An antibody Fv against a cyanobacterial DUF4189 protein

The target is a DUF4189 domain-containing protein from unclassified Cyanobacteriota, possibly just one domain of it. All structures and outcomes here are computed predictions, untested by experiment.

Target sequence: MKFAMQTTKLWLASLGLMATATAVRAEPPGVFYSWRATNTDVPQCITQAEEALMAQNLTAIQADATSVAGRSEDITAVFICLDNAVSTPASTTVMIIVAGTDDEQTVAMREALKTSF

Starting antibody: VH: QVQLQQSGAELVKPGASVKLSCTPSGFSISRVAIQWVKQRPEQGLEWIGRIFARFDDIKYDPKFQGKATITADTSSNTAYLQLSSLTSEDTAVYYCASPAPGGKNNYIFDYWGQGTTVTVSS VL: DIEMTQSPSSLGVSVGEKVTMSCKSSQNLLDDDNGDNFLAWYQQKPGQSPKLLIYWASTRASGVPDRFTGTGSGTDFTLTISSVKAEDLAVYYCQQFFYLPVTFGAGTKLELK

Predicted starting complex, target first:
């Protein structure tokens, strides 16, 4: 008994299979920060930080009592609201930390967040 | 239209406790720090403390620690002030107060409730 | 605690007069980093709740007439009513909110003659 495999149609293989993928080495993200004193208290600092992240179209916004974080495809930004509440001013120091894959874009985001705060 | 609606007057005996309420209309208590202020006629205004209900973050004037307990229930949009071990010194009008949402600092009191009179009979 | 001293304790005036009242803090309320004075003024009419008049020492709250002016910096602050109206009968309180606990002055009572 002969077993024969037969294909009745020839499909031309695409020459596109010759494309080589070059592995791109991931660079560590750039991290840029600034800080300043503000006339907010901590609850208001948190509120303003959330509004600033939303104004810059950052999403996945997460907050706790002292910080707010947001993300885009290429950027993570964090606000930290520091107070000195015991016998010291009811004002805050806000720190803005932005991490991203493109240094120019990341620095531009830090400056935009400083302005929208 | 913003109002801070407070609970009604209380007539209580020494040694008892009382729980006062404050319910904002027009915004959530999670957006601001709700403040409590005591007023006696001869003593003026005394800040008791405040709550940022979103994170259960509470601060007191030290002289009210042990006397006052500030809480909130975000599901009913209501903040509370409980006063314990009442004495004649606790006879006062108690206000809740709040910044405007989006204000610069929560210790600027844009809105005030109507006040709740607590009378401790001796 | 920060002591807030208001003077005078009471003041009798006629309609149309200019009124000044003083608020002094035991500590500096000027934030050197921001240039803000952490001081507010409140008006309390008889039988009513307090009403915000002035914040940051000199900024009028929404709906407050421009006859009300806050001035001063650091430890010395003044509330001025440029031309008193009958409706201005009240007690006026200053508030510091730079240091916790928040503290108020004892008030200045404005009475019409």
């Amino acid at each position: 008994m002969k077993f024969a495999m037969q294909t009745t149609k020839l499909w031309l293989a695409s020459l596109g299979l010759m494309a080589t993928a070059t592995a791109v080495r991931a660079e560590p993200p750039g991290v840029f920060y600034s800080w300043r004193a503000t006339n907010t208290d901590v609850p208001q600092c948190i509120t303003q930080a959330e509004e600033a992240l939303m104004a810059q179209n950052l999403t996945a916004i997460q907050a706790d009592a002292t910080s707010v974080a947001g993300r885009s495809e290429d950027i993570t930004a964090v606000f930290i609201c520091l107070d000195n509440a015991v016998s010291t001013p009811a004002s805050t120091t806000v720190m803005i930390i932005v991490a991203g894959t493109d240094d120019e874009q990341t620095v531009a985001m830090r400056e935009a967040l400083k302005t929208s705060f | 239209q913003v109002q801070l609606q407070q609970s009604g007057a209380e007539l209580v005996k020494p040694g008892a406790s009382v729980k006062l309420s404050c319910t904002p209309s027009g915004f959530s208590i999670s957006r601001v720090a709700i403040q409590w202020v005591k007023q006696r006629p001869e003593q003026g205004l005394e800040w008791i403390g405040r709550i940022f209900a979103r994170f259960d973050d509470i601060k007191y004037d030290p002289k009210f620690q042990g006397k006052a307990t500030i809480t909130a229930d975000t599901s009913s949009n209501t903040a509370y002030l409980q006063l314990s071990s009442l004495t004649s010194e606790d006879t006062a009008v108690y206000y809740c107060a709040s910044p405007a949402p989006g204000g610069k600092n929560n210790y600027i009191f844009d809105y005030w409730g109507q006040g709740t009179t607590v009378t401790v009979s001796s | 605690d920060i002591e807030m001293t208001q003077s005078p304790s009471s003041l009798g005036v006629s309609v149309g007069e200019k009124v000044t009242m003083s608020c002094k803090s035991s500590q500096n309320l000027l934030d050197d980093d921001n240039g803000d004075n952490f001081l507010a003024w409140y008006q309390q009419k008889p039988g009513q709740s307090p009403k915000l008049l002035i914040y940051w020492a000199s900024t009028r709250a929404s709906g407050v007439p421009d006859r009300f002016t806050g001035t001063g910096s650091g430890t010395d602050f003044t509330l001025t009513i440029s031309s008193v109206k009958a409706e201005d009968l009240a007690v006026y309180y200053c508030q510091q909110f730079f240091y916790l606990p928040v503290t108020f002055g004892a008030g200045t009572k404005l009475e019409l003659k």

Numbering is sequential along each chain. Antibody residues are marked heavy or light, and unmarked residues belong to the target. The site runs from a strand (R36 to T38) through a polar loop (N39 to D41) into a helix bearing P43, Q44, E50 and E51, with another loop around P89 nearby. Each mutant is compared with the parent, the best design so far.

The first mutant combines heavy R54Q and heavy N106P, and is predicted to bind far more loosely than the parent. Heavy R54, in CDR-H2, forms a salt bridge with E50, while heavy N106, in CDR-H3, hydrogen-bonds to D41 through both backbone and side chain. Glutamine lacks the charge and proline cannot donate a hydrogen bond. The mutant has no reliable placement on the target, so its own contacts are unknown.

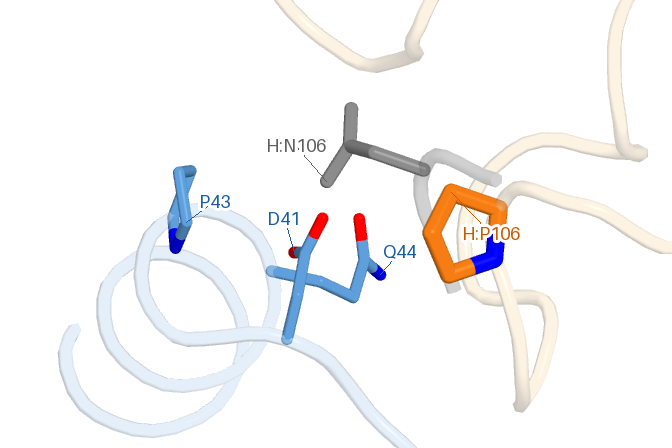
Heavy N106P near D41, P43 and Q44, with the old side chain gray, the new one orange and target residues blue. Only one of the repeated predictions is pictured each time, with dashes for its possible hydrogen bonds; the discussion ignores those that don't recur across predictions.

With heavy R54H and heavy N106L, predicted affinity falls steeply and the binding geometry is uncertain. Histidine is shorter than arginine and mostly neutral, a doubtful partner for E50. Leucine keeps the backbone donor but offers D41 only hydrocarbon.

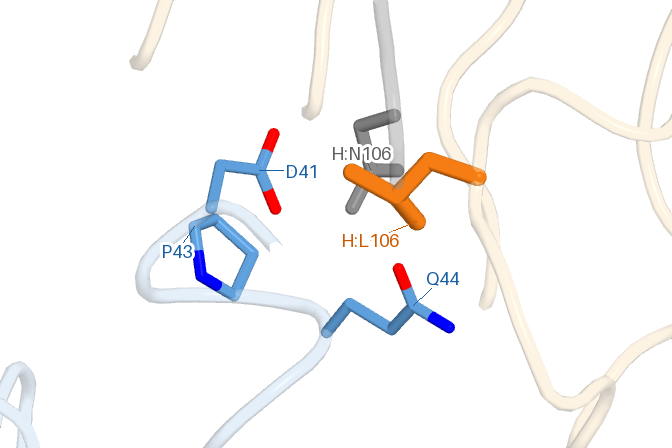
Heavy N106L beside D41, P43 and Q44.

Modelling suggests that heavy G102F with heavy Y107H greatly hinders recognition, leaving no dependable complex. Both lie in CDR-H3, where the glycine grazes Q44 and the tyrosine rests on D41 and A90. A phenyl ring in place of glycine may crowd the helix or reshape the CDR, while histidine offers less packing surface than tyrosine.

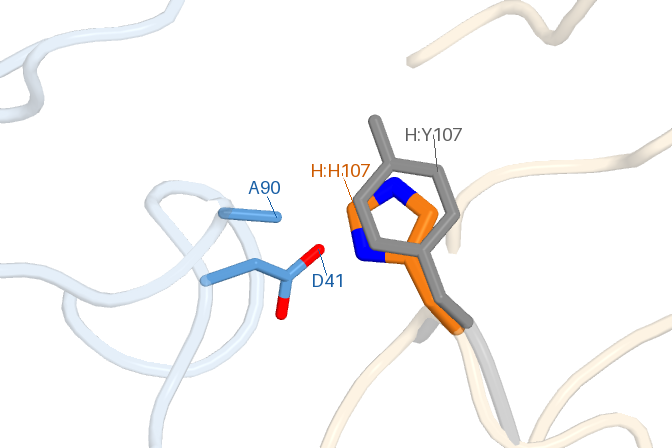
Heavy Y107H near D41 and A90, overlaid on the parent's pose.

Heavy Y107Q with light Y99N is predicted to bind more loosely, again without a settled orientation. Light Y99, in CDR-L3, lies against S87 and T88. Trading both rings for small amides plausibly removes useful packing.

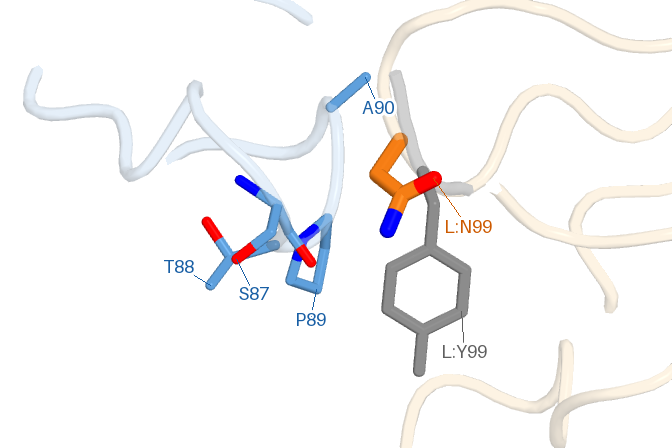
Light Y99N overlaid on the parent's pose, with S87, T88, P89 and A90.

After heavy F52H and light Y99F, computed affinity is much reduced and the docking is unresolved. Heavy F52, in CDR-H2, sits on P43, and proline's ring generally pairs well with a nonpolar aromatic face. Histidine makes that face smaller and more polar, though the hydroxyl lost from light Y99 could also matter.

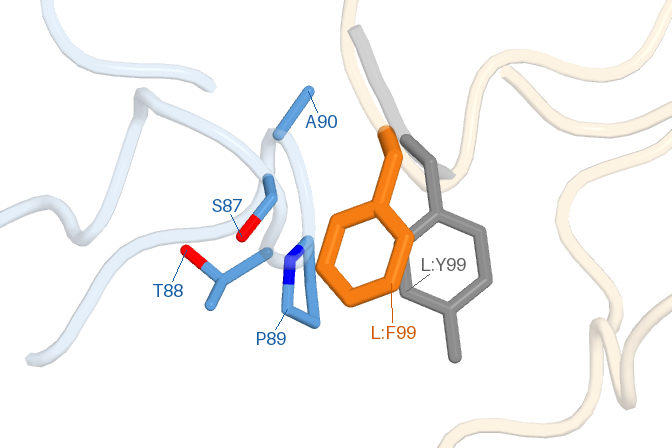
Light Y99F overlaid on the parent's pose, near S87, T88, P89 and A90.

The model indicates that heavy N106E with light L100Y enhances recognition, and both swaps enter the parent. The glutamate hydrogen-bonds to the D41 backbone and spreads its contact across T40, D41 and Q44, although its charge lies close to that of D41. Light L100 only brushed S87, and the tyrosine finds no consistent partner. The antibody also shifts: heavy R50 gains a salt bridge to D41, heavy F52 reaches Q44, and heavy F55 leaves A63, D64 and A65 for P43. This new seating may outweigh the repulsion between the acids.

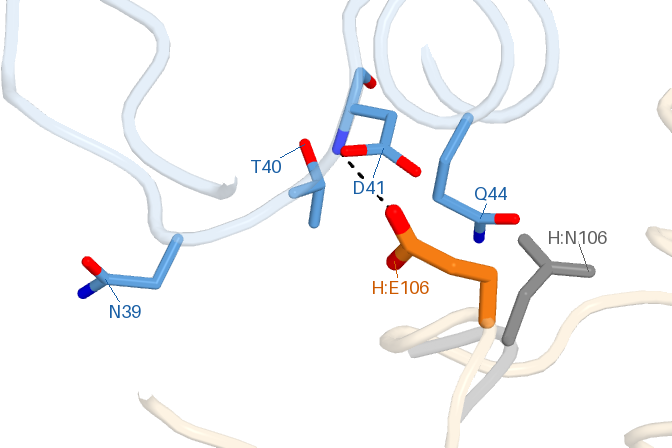
Heavy N106E with N39, T40, D41 and Q44, the earlier antibody superposed on the new pose.

Heavy R54Q with the reversion light Y100L is expected to bind far more loosely, and cannot be placed with confidence. The arginine's bridge to E50 survived the shift, and glutamine cannot reproduce it. Since light Y100 has no steady contact, the lost charge is the more obvious suspect, though an indirect role for the tyrosine remains possible.

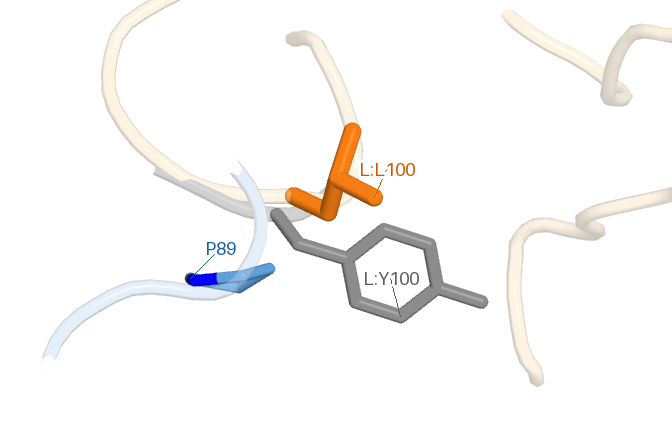
Light Y100L near P89, overlaid on the parent's pose.

Predicted affinity drops sharply with heavy R31I and heavy F52M, and no clear complex emerges. Heavy R31, in CDR-H1, pairs with E51, which isoleucine cannot do. Methionine stays nonpolar but gives up the flat ring that covers P43 and Q44. Both swaps thus disturb contacts with the helix.

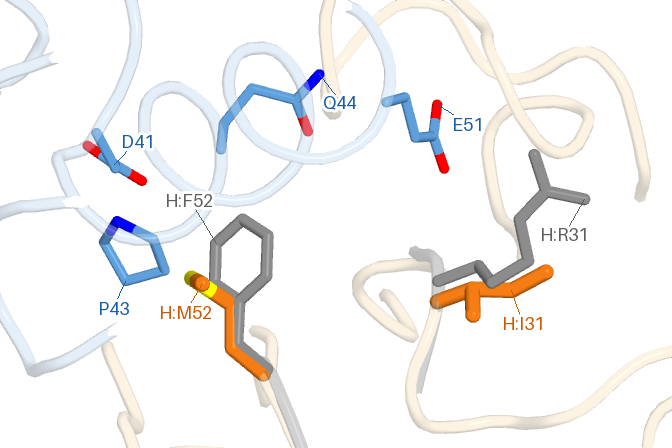
Heavy F52M and heavy R31I overlaid on the parent's pose, with D41, P43, Q44 and E51.

According to the model, heavy Y107K with light D31E improves recognition, and the pair is carried forward. Heavy Y107 was hydrogen-bonded to D41, whereas the lysine bonds to the backbone and side chain of N39. In CDR-L1, light D31 had bonded to N39, but the glutamate makes no lasting contact. Heavy N105 gains a bond to N39 and light Y100 settles against D41, while heavy K59 loses a salt bridge to D41. The benefit may come from CDR-H3 donors taking over at N39.

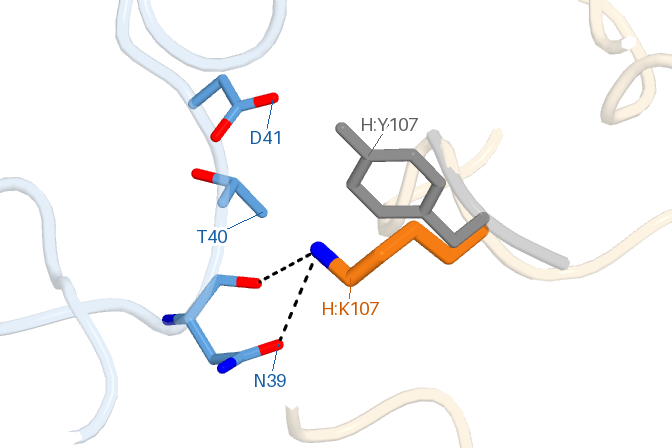
Heavy Y107K beside N39, T40 and D41.

Heavy R50K with light F98L is predicted to be a far looser binder, with no trustworthy orientation. Lysine keeps the charge facing D41 but lacks arginine's reach and forked hydrogen bonding. Light F98, in CDR-L3, touches N39 and P89 and bonds to N39 through its backbone, and leucine may fill that space less well. Either conservative swap could be responsible.

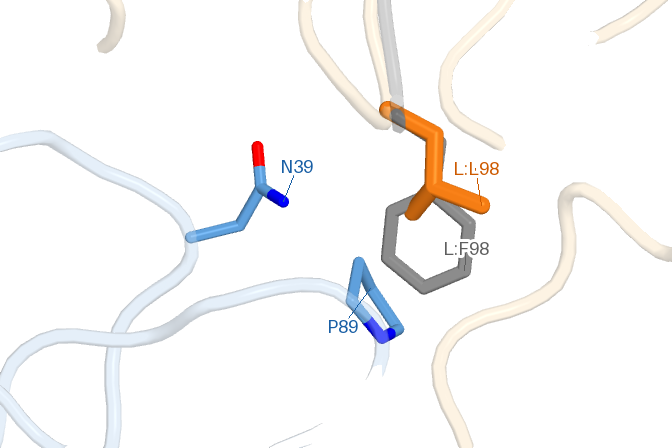
Light F98L overlaid on the parent's pose, near N39 and P89.

With heavy R50Y and heavy E106Y, expected affinity is greatly reduced and the complex is ill defined. The first swap removes the salt bridge to D41. The second removes a like charge near D41, but brings a bulky ring to where glutamate fits along T40, D41 and Q44. Any electrostatic relief appears to be outweighed.

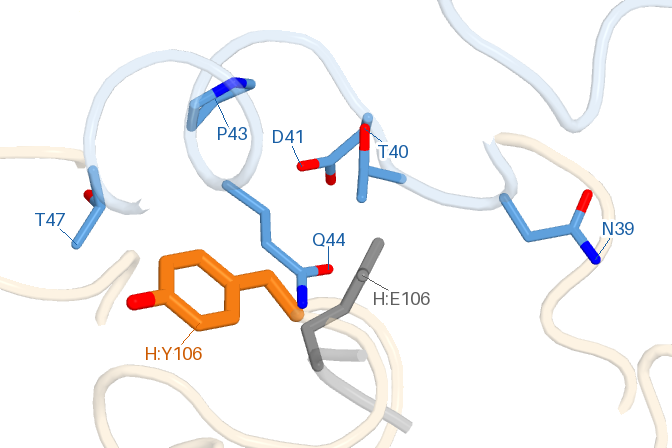
Heavy E106Y among N39, T40, D41, P43, Q44 and T47.

Calculation suggests that light D33T with light F38L, both in CDR-L1, enhances recognition, and this mutant becomes the parent. The aspartate had no stable contact, whereas threonine lies against A37, a small nonpolar partner suited to its methyl group. Leucine touches N39 as phenylalanine did. Heavy N105 gains contact with T40, but light F98 lets go of N39 and heavy K107 keeps only its bond to the N39 backbone. With such mixed changes, the contacts only partly explain the gain.

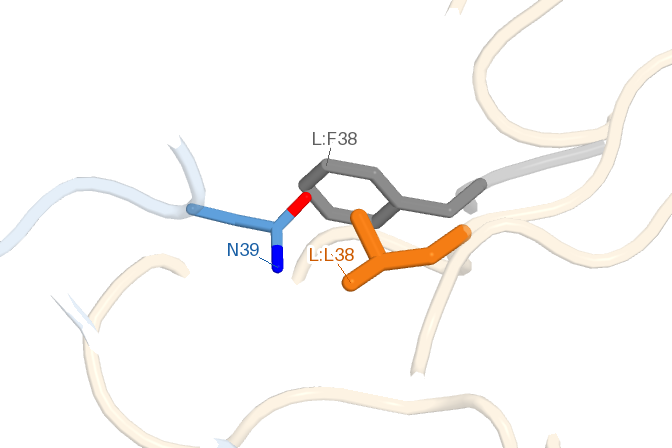
Light F38L next to N39.

Heavy K104L with heavy E106S is predicted to bind far more loosely. Heavy K104, in CDR-H3, bonds to the S116 backbone and lies along F117, while leucine only skims R36, N39 and T40. Serine preserves the bond to the D41 backbone but no longer packs against that residue. Heavy N105, heavy K107 and light L38 also lose contacts with N39 or T40. New contacts from light E31 to P89 and light D32 to T88 apparently do not compensate.

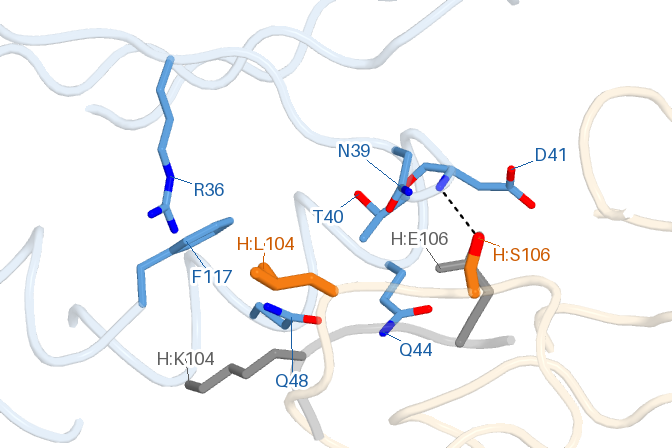
Heavy E106S and heavy K104L with R36, N39, T40, D41, Q44, Q48 and F117.

Computed affinity is reduced by heavy S30L with light F97H. These positions, in CDR-H1 and CDR-L3, make only glancing contact with T47 and N39 respectively, before and after. The effect may be indirect: light F98 regains its backbone bond to N39, but heavy N105 leaves T40 and heavy K107 loses the N39 backbone.

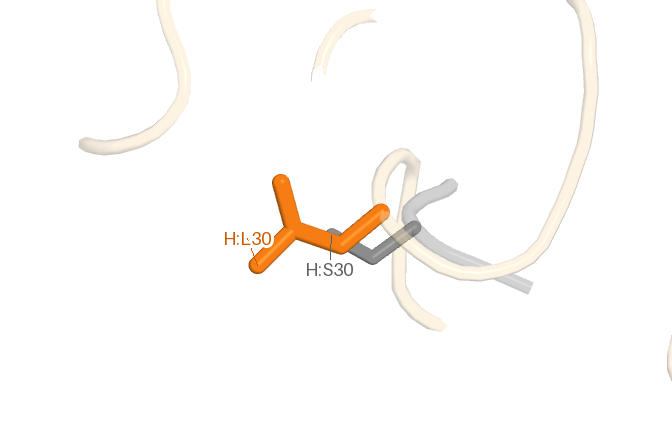
Heavy S30L, with no target residue near enough to draw.

Modelling indicates that heavy D57L with light Y100D strongly hinders recognition. Heavy D57, in CDR-H2, rests on P43, and leucine, although more hydrophobic, hardly reaches it. Light Y100 by now both packs against and hydrogen-bonds to D41, whereas aspartate holds no steady contact and may be repelled. The heavy R50 salt bridge disappears too, along with contacts from heavy F52 to D41 and heavy E106 to T40, suggesting that the groups around D41 support one another.

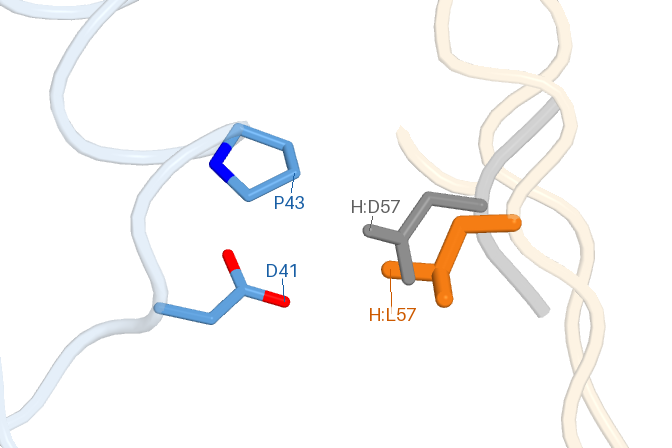
Heavy D57L near D41 and P43.

Heavy R54A with heavy K104L is expected to bind far more loosely, and its position on the target is uncertain. Alanine cannot bridge to E50, and leucine has no amine for the S116 backbone, so two separate polar anchors go at once.

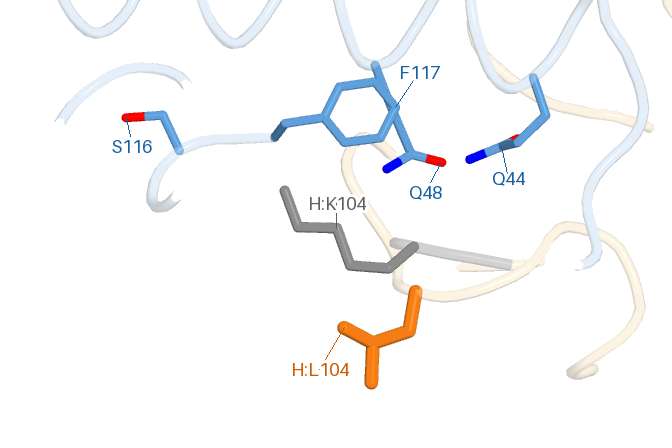
Heavy K104L overlaid on the parent's pose, with Q44, Q48, S116 and F117.

For heavy F52H with heavy K104V, predicted affinity is much lower and no credible complex forms. Histidine alters the ring that now covers D41, P43 and Q44. Valine is nonpolar and probably too short to follow the lysine along F117.

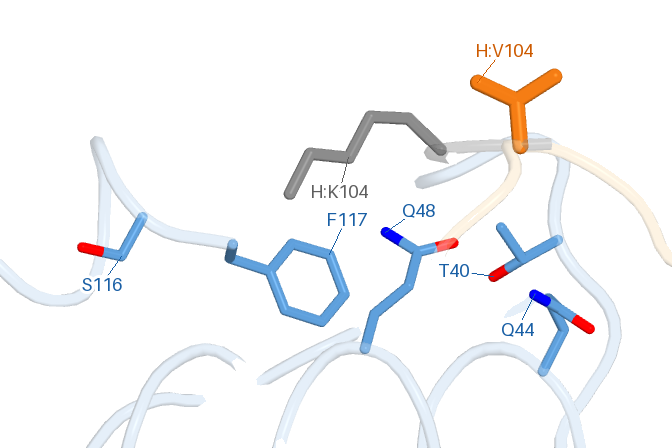
Heavy K104V with T40, Q44, Q48, S116 and F117.

The best design overall carries heavy N106E and heavy Y107K together with light D31E, light D33T, light F38L and light L100Y. Its interface is modelled with confidence, and it is predicted to bind far better than the starting antibody.

Final antibody: VH: QVQLQQSGAELVKPGASVKLSCTPSGFSISRVAIQWVKQRPEQGLEWIGRIFARFDDIKYDPKFQGKATITADTSSNTAYLQLSSLTSEDTAVYYCASPAPGGKNEKIFDYWGQGTTVTVSS VL: DIEMTQSPSSLGVSVGEKVTMSCKSSQNLLEDTNGDNLLAWYQQKPGQSPKLLIYWASTRASGVPDRFTGTGSGTDFTLTISSVKAEDLAVYYCQQFFYYPVTFGAGTKLELK

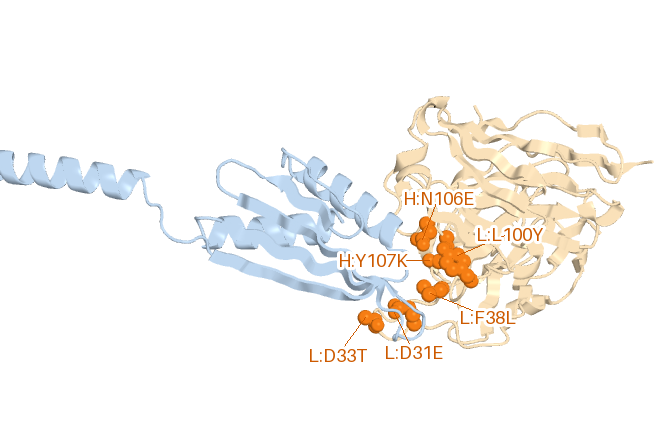
The final complex, target pale blue and antibody pale orange, with side chains that differ from the start as orange spheres.

Because every mutant carries paired swaps, the preference at any one position is an inference. The predictions favor arginines at heavy 31, 50 and 54, facing E51, D41 and E50, and phenylalanines at heavy 52 and 55 over P43. Around the N39 to D41 loop they favor hydrogen-bond donors at heavy 105 and 107, glutamate at heavy 106 despite its charge, and tyrosine at light 100. Lysine at heavy 104 reaches S116 and F117, aromatic rings at light 98 and 99 cover P89, and threonine at light 33 and leucine at light 38 suit A37 and N39.

The predictions argue against neutralizing or shortening those arginines, replacing the heavy 52 ring, making heavy 104 aliphatic, or putting an acid at light 100. Added hydrophobic bulk at heavy 30, 57, 102 or 106 appears only in mutants predicted to bind more weakly.